# Editing a minibinder against a DtxR-type domain

The target is an HTH dtxR-type domain-containing protein from Bacillota, possibly one domain of it: MIDNESGEDYLEAILRLSARQQDVHSVEVARELNVSKPAVTKAMRILTAKGYVNIIDNHIHLTESGVAYAEQIFEKHKVLTAFLVRLGVDKATAEADACRMEHLISRETYEAIKKFNVQA

The starting design is a 69-residue minibinder: SFFQRFLRMIRRALARGDVRRAQRLMAELMRELRADGGDLSYDEVMAVVRAQLAVKRAAREARERRDQQ

Computed backbone of the complex, before any changes:
């Protein structure tokens, strides 16, 4: 089963490809992520069940829910990275650690960090 | 930037209900982005993808309106 980190990688790849072309195929996602085409097919079934993508004529299309979810992931990453940089962590390290943290912290902790970031 | 001008034109075409113009502008934007080859920021990627979704929704609604006639 694909976990949240893997599913988010697939959504990010689809998002980046979608920004450069109107039609995204599973082979392009497989190439982008360096995974097998059967792995992409399995991941697309999971993301379809979650309502994040639709497969139409063998093309992968992000839904509005999929785009909103990807945006939430991106926002969490930015908030956590900014927090870690304010703590004095090097930006490259902060970006890597933010990716690890965003799947592990509670909503309460995230909201507290977000509130802290806007304080002068 | 050229893509922000395209996005404004696409949004204006959609506000006027001109789905064909929005589709044409979107296709032109996609060709320019592919030819440019440069990296897009995450915010830029999101803006383009949201525009694509808006155009697709408008096209679907236009088809559904015609199919009811």

The target's site spans helical residues L15, R16 and S18–R20, loop residues Q21 and Q22, strand residues H61 and L62, loop residue T63, and helical positions from E64 to K78. The binder faces it with helix 2, helix 3 and the loop between them.

All structures and effects here come from a structure prediction model, and no binding has been measured. Each trial edits the binder and is compared with the parent, the best design so far.

## Trial 1

Q: What does G38→D/L40→A/D43→E do?

A: It is expected to reduce affinity sharply. In the parent, loop residue G38 makes a backbone hydrogen bond to target R20, L40 grazes A19 and R20, and D43 on helix 3 pairs with target K78. The variant cannot be placed reliably, so no single edit can be blamed.

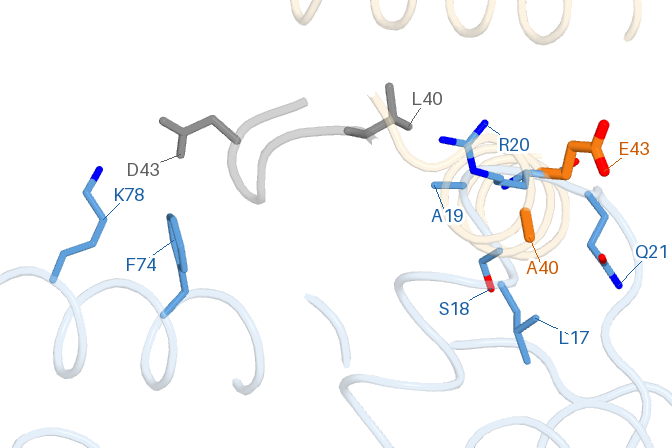
D43→E and L40→A, overlaid on the parent's pose near target A19, R20, F74 and K78, with old side chains gray, new ones orange and target residues blue. In every panel, a dashed line is a polar contact in that particular model; a bond that most other predictions lack is treated as absent in the text.

## Trial 2

Q: How does R34→W/Q52→T/L53→F fare?

A: The predicted effect is negative. On helix 3, Q52 hydrogen-bonds to the backbone of target S18 and L53 rests against E64 and V67, while R34 on helix 2 is peripheral. Threonine may be too short for that bond, but the variant's pose is too uncertain to tell.

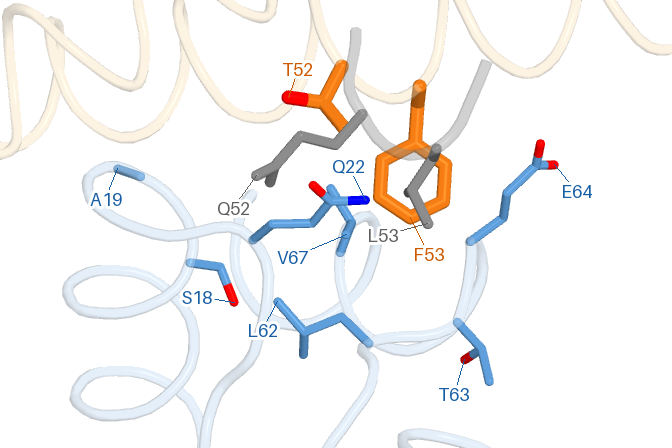
L53→F and Q52→T near target S18, Q22, E64 and V67.

## Trial 3

Q: What follows from R34→V/G38→A/V45→F?

A: Binding is predicted to weaken greatly. V45 on helix 3 sits against target L15, R16 and A19, where a rigid ring may be hard to fit. With no dependable pose and two other edits, that remains a guess.

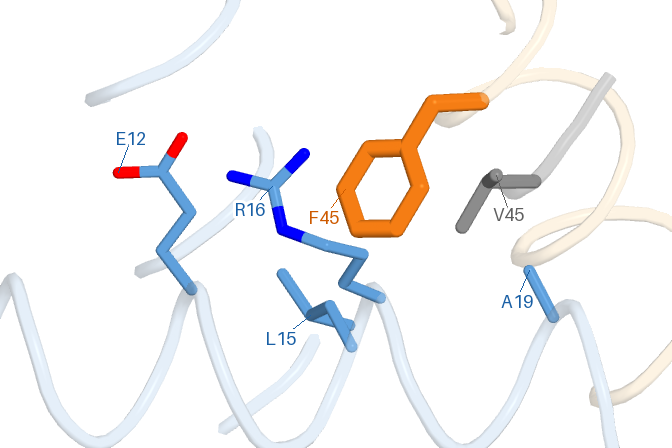
V45→F near target L15, R16 and A19.

## Trial 4

Q: What about V45→Q?

A: It is expected to enhance affinity, and this design becomes the parent. Glutamine meets the same target residues as valine, while binder M46 gains contact with A70 and R50 with V67. A flexible, polar-tipped side chain may suit the charged surroundings of target R16 and let helix 3 settle closer.

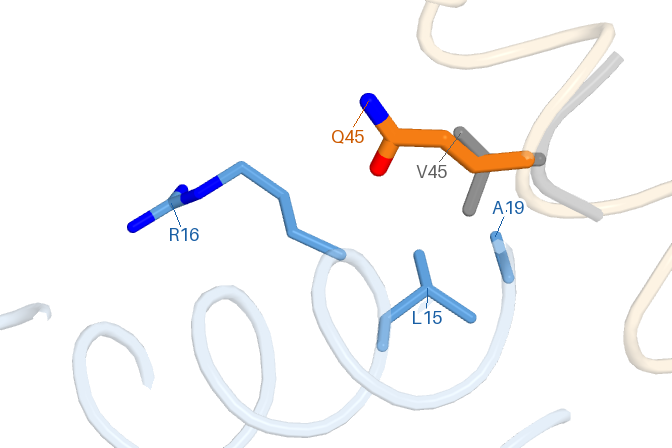
V45→Q beside target L15, R16 and A19.

## Trial 5

Q: How does M46→V/V49→P/A58→L compare?

A: The predicted effect is strongly negative. In helix 3, V46 loses methionine's reach to target L15, V67 and A70, touching E71 and F74. P49 leaves S18 and A19 for V67, and binder Q52 loses its bond to S18. Position 58 stays off the interface. Slippage away from target S18 and A19 may outweigh a new bond from binder Y42 to H77.

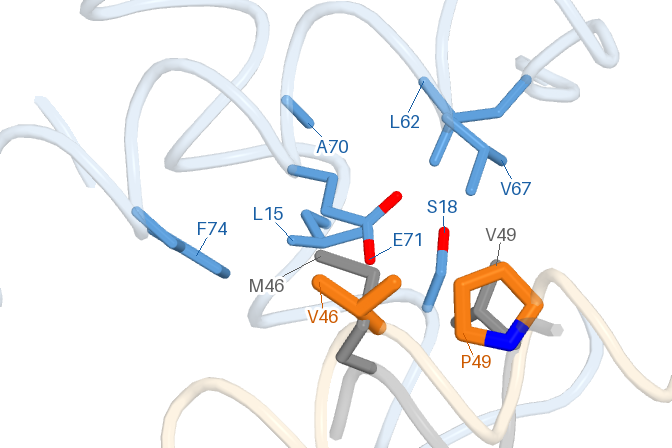
M46→V and V49→P near target L15, S18, V67, E71 and F74.

## Trial 6

Q: What does G37→E/V49→A/R50→Y bring?

A: A large drop in affinity is predicted, and the pose becomes uncertain. Alanine offers less surface than V49 to target L15, S18 and A19, and tyrosine cannot reproduce the salt bridge from R50 to target E71. Either could matter, as could the loop edit near R20.

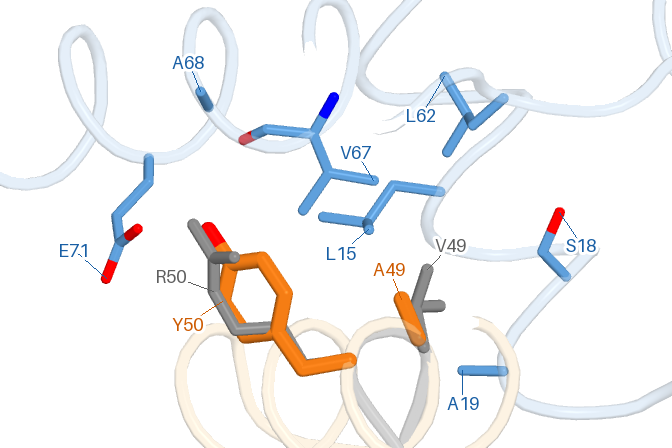
R50→Y and V49→A, overlaid on the parent's pose near target L15, A19, V67 and E71.

## Trial 7

Q: What is the effect of G37→Y/G38→D/Q45→W?

A: It is predicted to weaken binding severely, leaving no trustworthy pose. Two glycines near target R20 are replaced, which may restrict the binder's loop, and tryptophan may crowd target L15, R16 and A19.

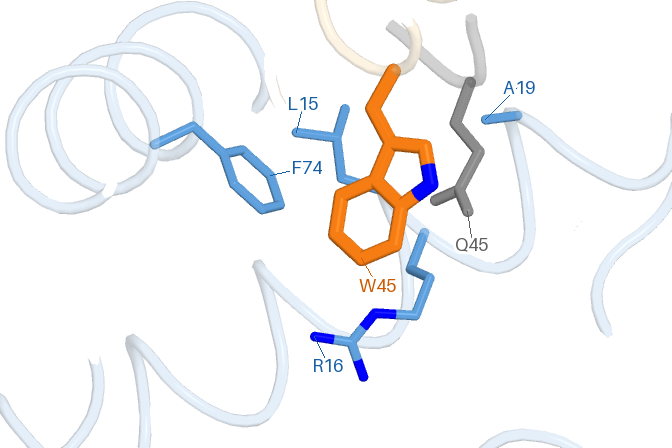
Q45→W near target L15, R16, A19 and F74.

## Trial 8

Q: Where does A27→N/R34→Q/G38→Y lead?

A: Predicted affinity is about unchanged, so the parent stays. On helix 2, N27 gains a hydrogen bond to target Q22 and Q34 leans on Q21, while Y38 loses the backbone bond to R20. These changes may cancel, and glycine at 38 is evidently not indispensable.

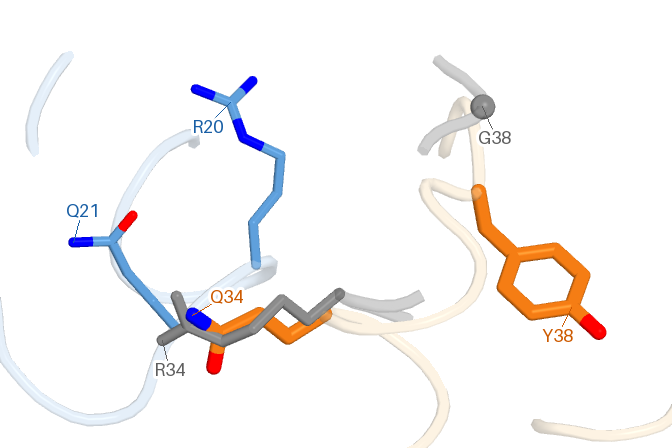
R34→Q and G38→Y near target R20 and Q21.

## Trial 9

Q: What does Q52→H do?

A: It is expected to reduce affinity. Histidine lies against target Q22 but gives up glutamine's hydrogen bond to the S18 backbone. Leaving that backbone group without a partner is the likely cost.

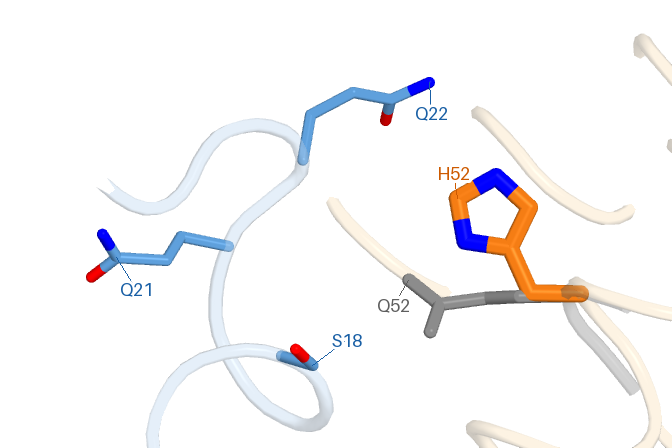
Q52→H near target S18, Q21 and Q22.

## Trial 10

Q: How about R50→N/Q52→E/K56→N?

A: The predicted effect is heavily negative, and the binder's placement is unclear. Asparagine cannot form the salt bridge to target E71, and glutamate normally cannot donate a hydrogen bond to the S18 backbone. Losing K56, which only brushes target H61, also removes positive charge from helix 3, which faces acidic residues.

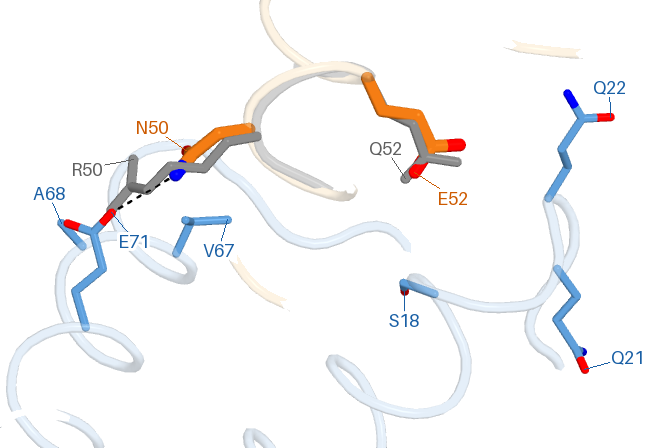
R50→N and Q52→E near target S18, Q22, V67 and E71.

## Trial 11

Q: What comes of M26→E/L53→W/K56→A?

A: Binding is predicted to be much weaker. M26 and K56 lie at the fringe, near target Q22 and H61, whereas L53 sits directly on E64 and V67. Tryptophan may be too bulky there, though no reliable pose confirms it.

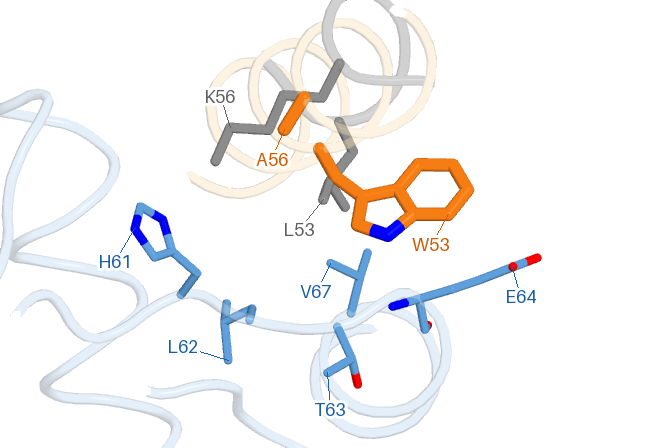
L53→W and K56→A near target H61, E64 and V67.

## Trial 12

Q: How does L33→I/Y42→Q/V48→L fare?

A: It is expected to reduce affinity markedly. Q42 on helix 3 keeps target F74 but loses tyrosine's contact with L15 and its bond to the A70 backbone. I33 and L48 stay near target A19. Binder V49 pulls away from S18 and A19, as position 49 does in trial 5, which may contribute.

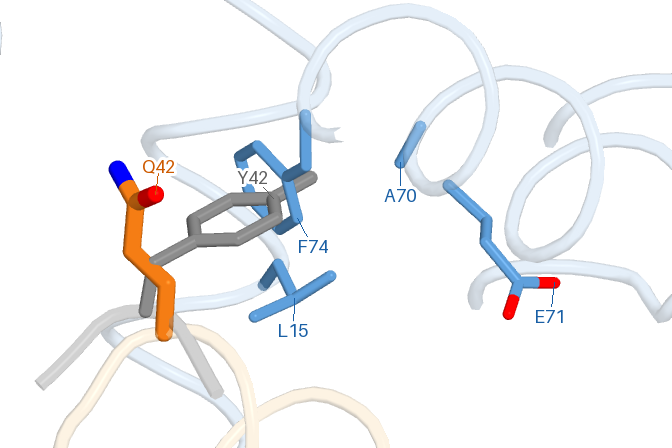
Y42→Q near target L15, A70, E71 and F74.

## Trial 13

Q: What follows from D39→Q/V48→T/R57→Y?

A: Weaker binding is predicted. Y57 on helix 3 still touches target E64, but without arginine's salt bridge. T48 sets a polar group by the nonpolar A19, and Q39 in the loop only skims R20. Either of the first two changes could explain the loss.

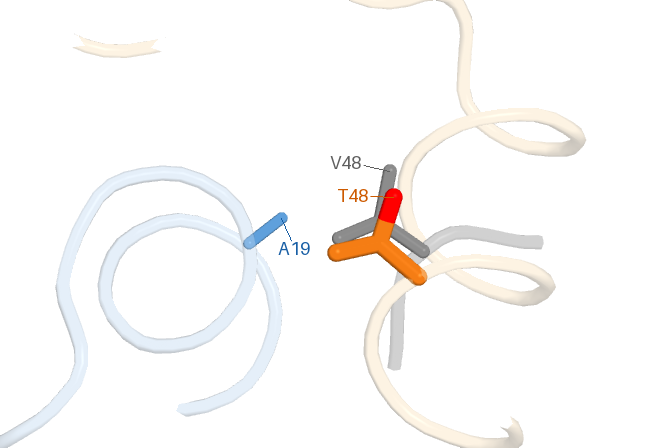
V48→T beside target A19.

## Trial 14

Q: What does M30→T/Q45→W/L53→H do?

A: The predicted effect is very negative, with no settled pose. Threonine shortens the helix 2 side chain lying along target R20–Q22, tryptophan again adds bulk at 45, and histidine brings polarity to target V67. Their shares cannot be separated.

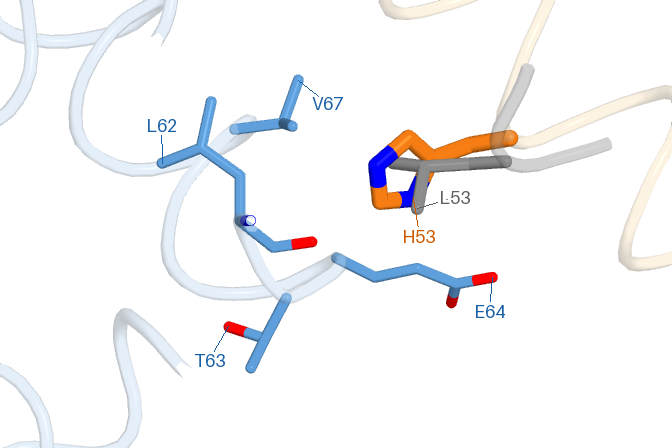
L53→H near target L62, T63, E64 and V67.

## Trial 15

Q: How does M30→Y/R34→Q/Q52→H compare?

A: It is predicted to strengthen binding, and all three edits carry forward. Y30 keeps methionine's contacts with target R20–Q22 and adds a hydrogen bond to the S18 backbone. H52 trades its bond to S18 for contact with Q22, and Q34 remains peripheral. Since Q52→H alone is unfavorable, tyrosine plausibly compensates by taking over that bond.

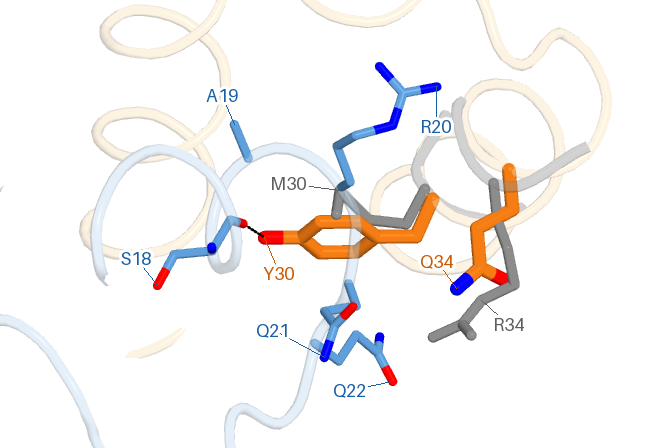
M30→Y and R34→Q near target S18, R20, Q21 and Q22.

## Trial 16

Q: What about A27→S/Y42→D/V49→P?

A: A steep fall in affinity is expected. S27 only grazes target Q22. D42 keeps F74 but loses tyrosine's contact with L15 and its bonds to the A70 and E71 backbone. P49 loses S18, binder Q45 leaves R16, and M46 and R50 leave V67, suggesting that helix 3 sits less snugly.

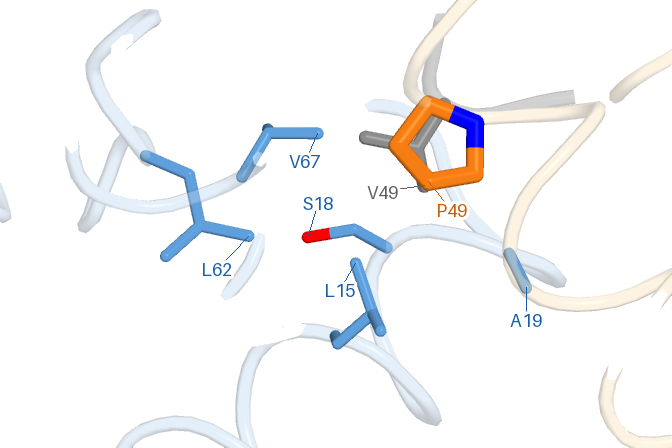
V49→P near target L15, S18, A19 and V67.

## Trial 17

Q: What is the effect of R50→M?

A: It is predicted to weaken binding. Methionine preserves contact with target V67 but cannot form the salt bridge to E71, and binder Y42 and H52 also lose contacts. This isolated edit suggests that arginine's charge matters beyond its nonpolar stem.

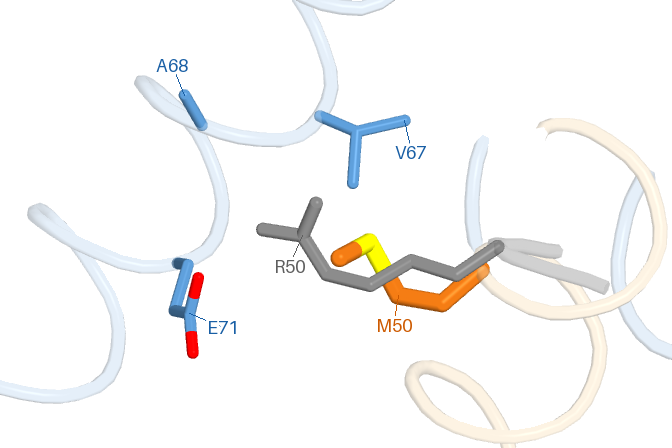
R50→M near target V67, A68 and E71.

## Trial 18

Q: Where does L33→I/M46→V/V49→P lead?

A: Little change in affinity is predicted, and the parent stays. I33 rests on target R20 in place of leucine's backbone bond, while binder Q34 gains a bond to R20. V46 trades L15 and V67 for F74, and binder Y42 loses its bonds to the target backbone. P49 holds L15, S18 and A19 this time, which may be why proline is tolerated.

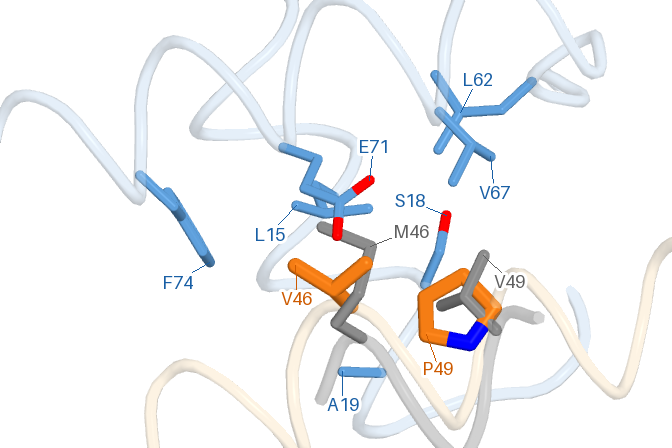
V49→P and M46→V near target L15, S18, A19, E71 and F74.

## Trial 19

Q: What does A27→S/L33→I/Y42→D do?

A: The predicted effect is positive, and this design becomes the parent. S27 hydrogen-bonds to target Q22, and I33 lies against R20. D42 gives up tyrosine's backbone bonds but forms a salt bridge with R16 and keeps F74. Binder V49 takes up the V67 contact that M46 loses. Trial 16 shares two of these edits, so their value appears to depend on keeping V49, adding I33, or both.

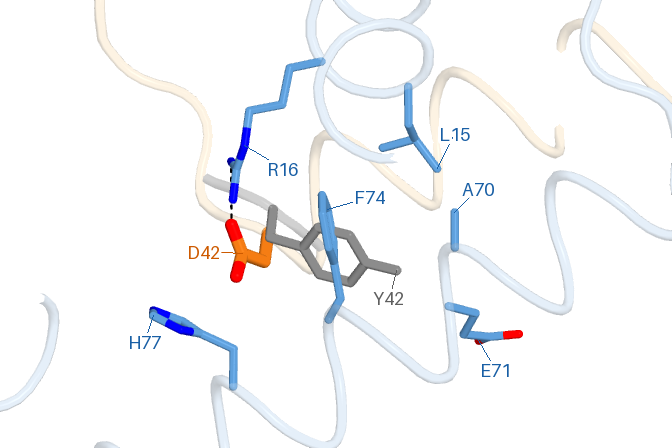
Y42→D near target L15, R16, A70, E71 and F74.

## What this target wants

The best design comes from trial 19 and carries A27→S/M30→Y/L33→I/R34→Q/Y42→D/V45→Q/Q52→H. Its modelled interface is confident, and its predicted binding is far stronger than the starting design's.

Its sequence is: SFFQRFLRMIRRALARGDVRRAQRLMSELYREIQADGGDLSDDEQMAVVRAHLAVKRAAREARERRDQQ

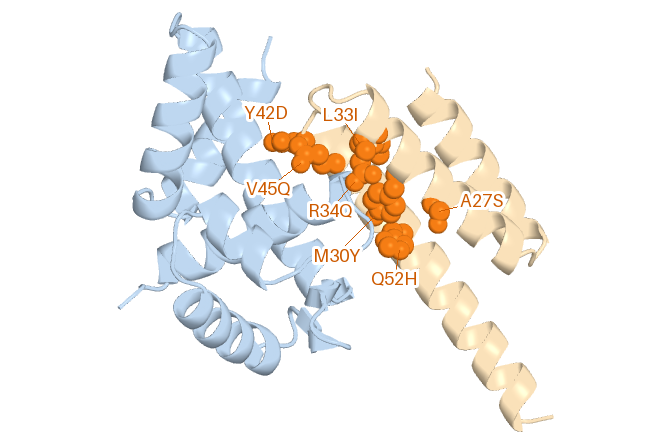
The final complex, with the target pale blue, the binder pale orange and side chains that differ from the start as orange spheres.

The predictions favor a nonpolar center, with binder M46, V48, V49 and L53 covering target L15, A19 and V67, and flexible glutamine at 45 beside R16. Complementary charges surround it: binder D42 and D43 meet target R16 and K78, while R50 and R57 meet E71 and E64. Of these, only R50 is tested alone.

Along target S18–Q22, the predictions favor hydrogen-bonding partners, including binder S27, Q34 and the G38 backbone, and a donor to the S18 backbone, supplied by Q52 or Y30.

They disfavor removing that donor or the charge at 50. Aromatic rings at 45 or 53 appear only in unfavorable combinations, and proline at 49 is at best neutral, so these are worth avoiding too, although none is tested on its own.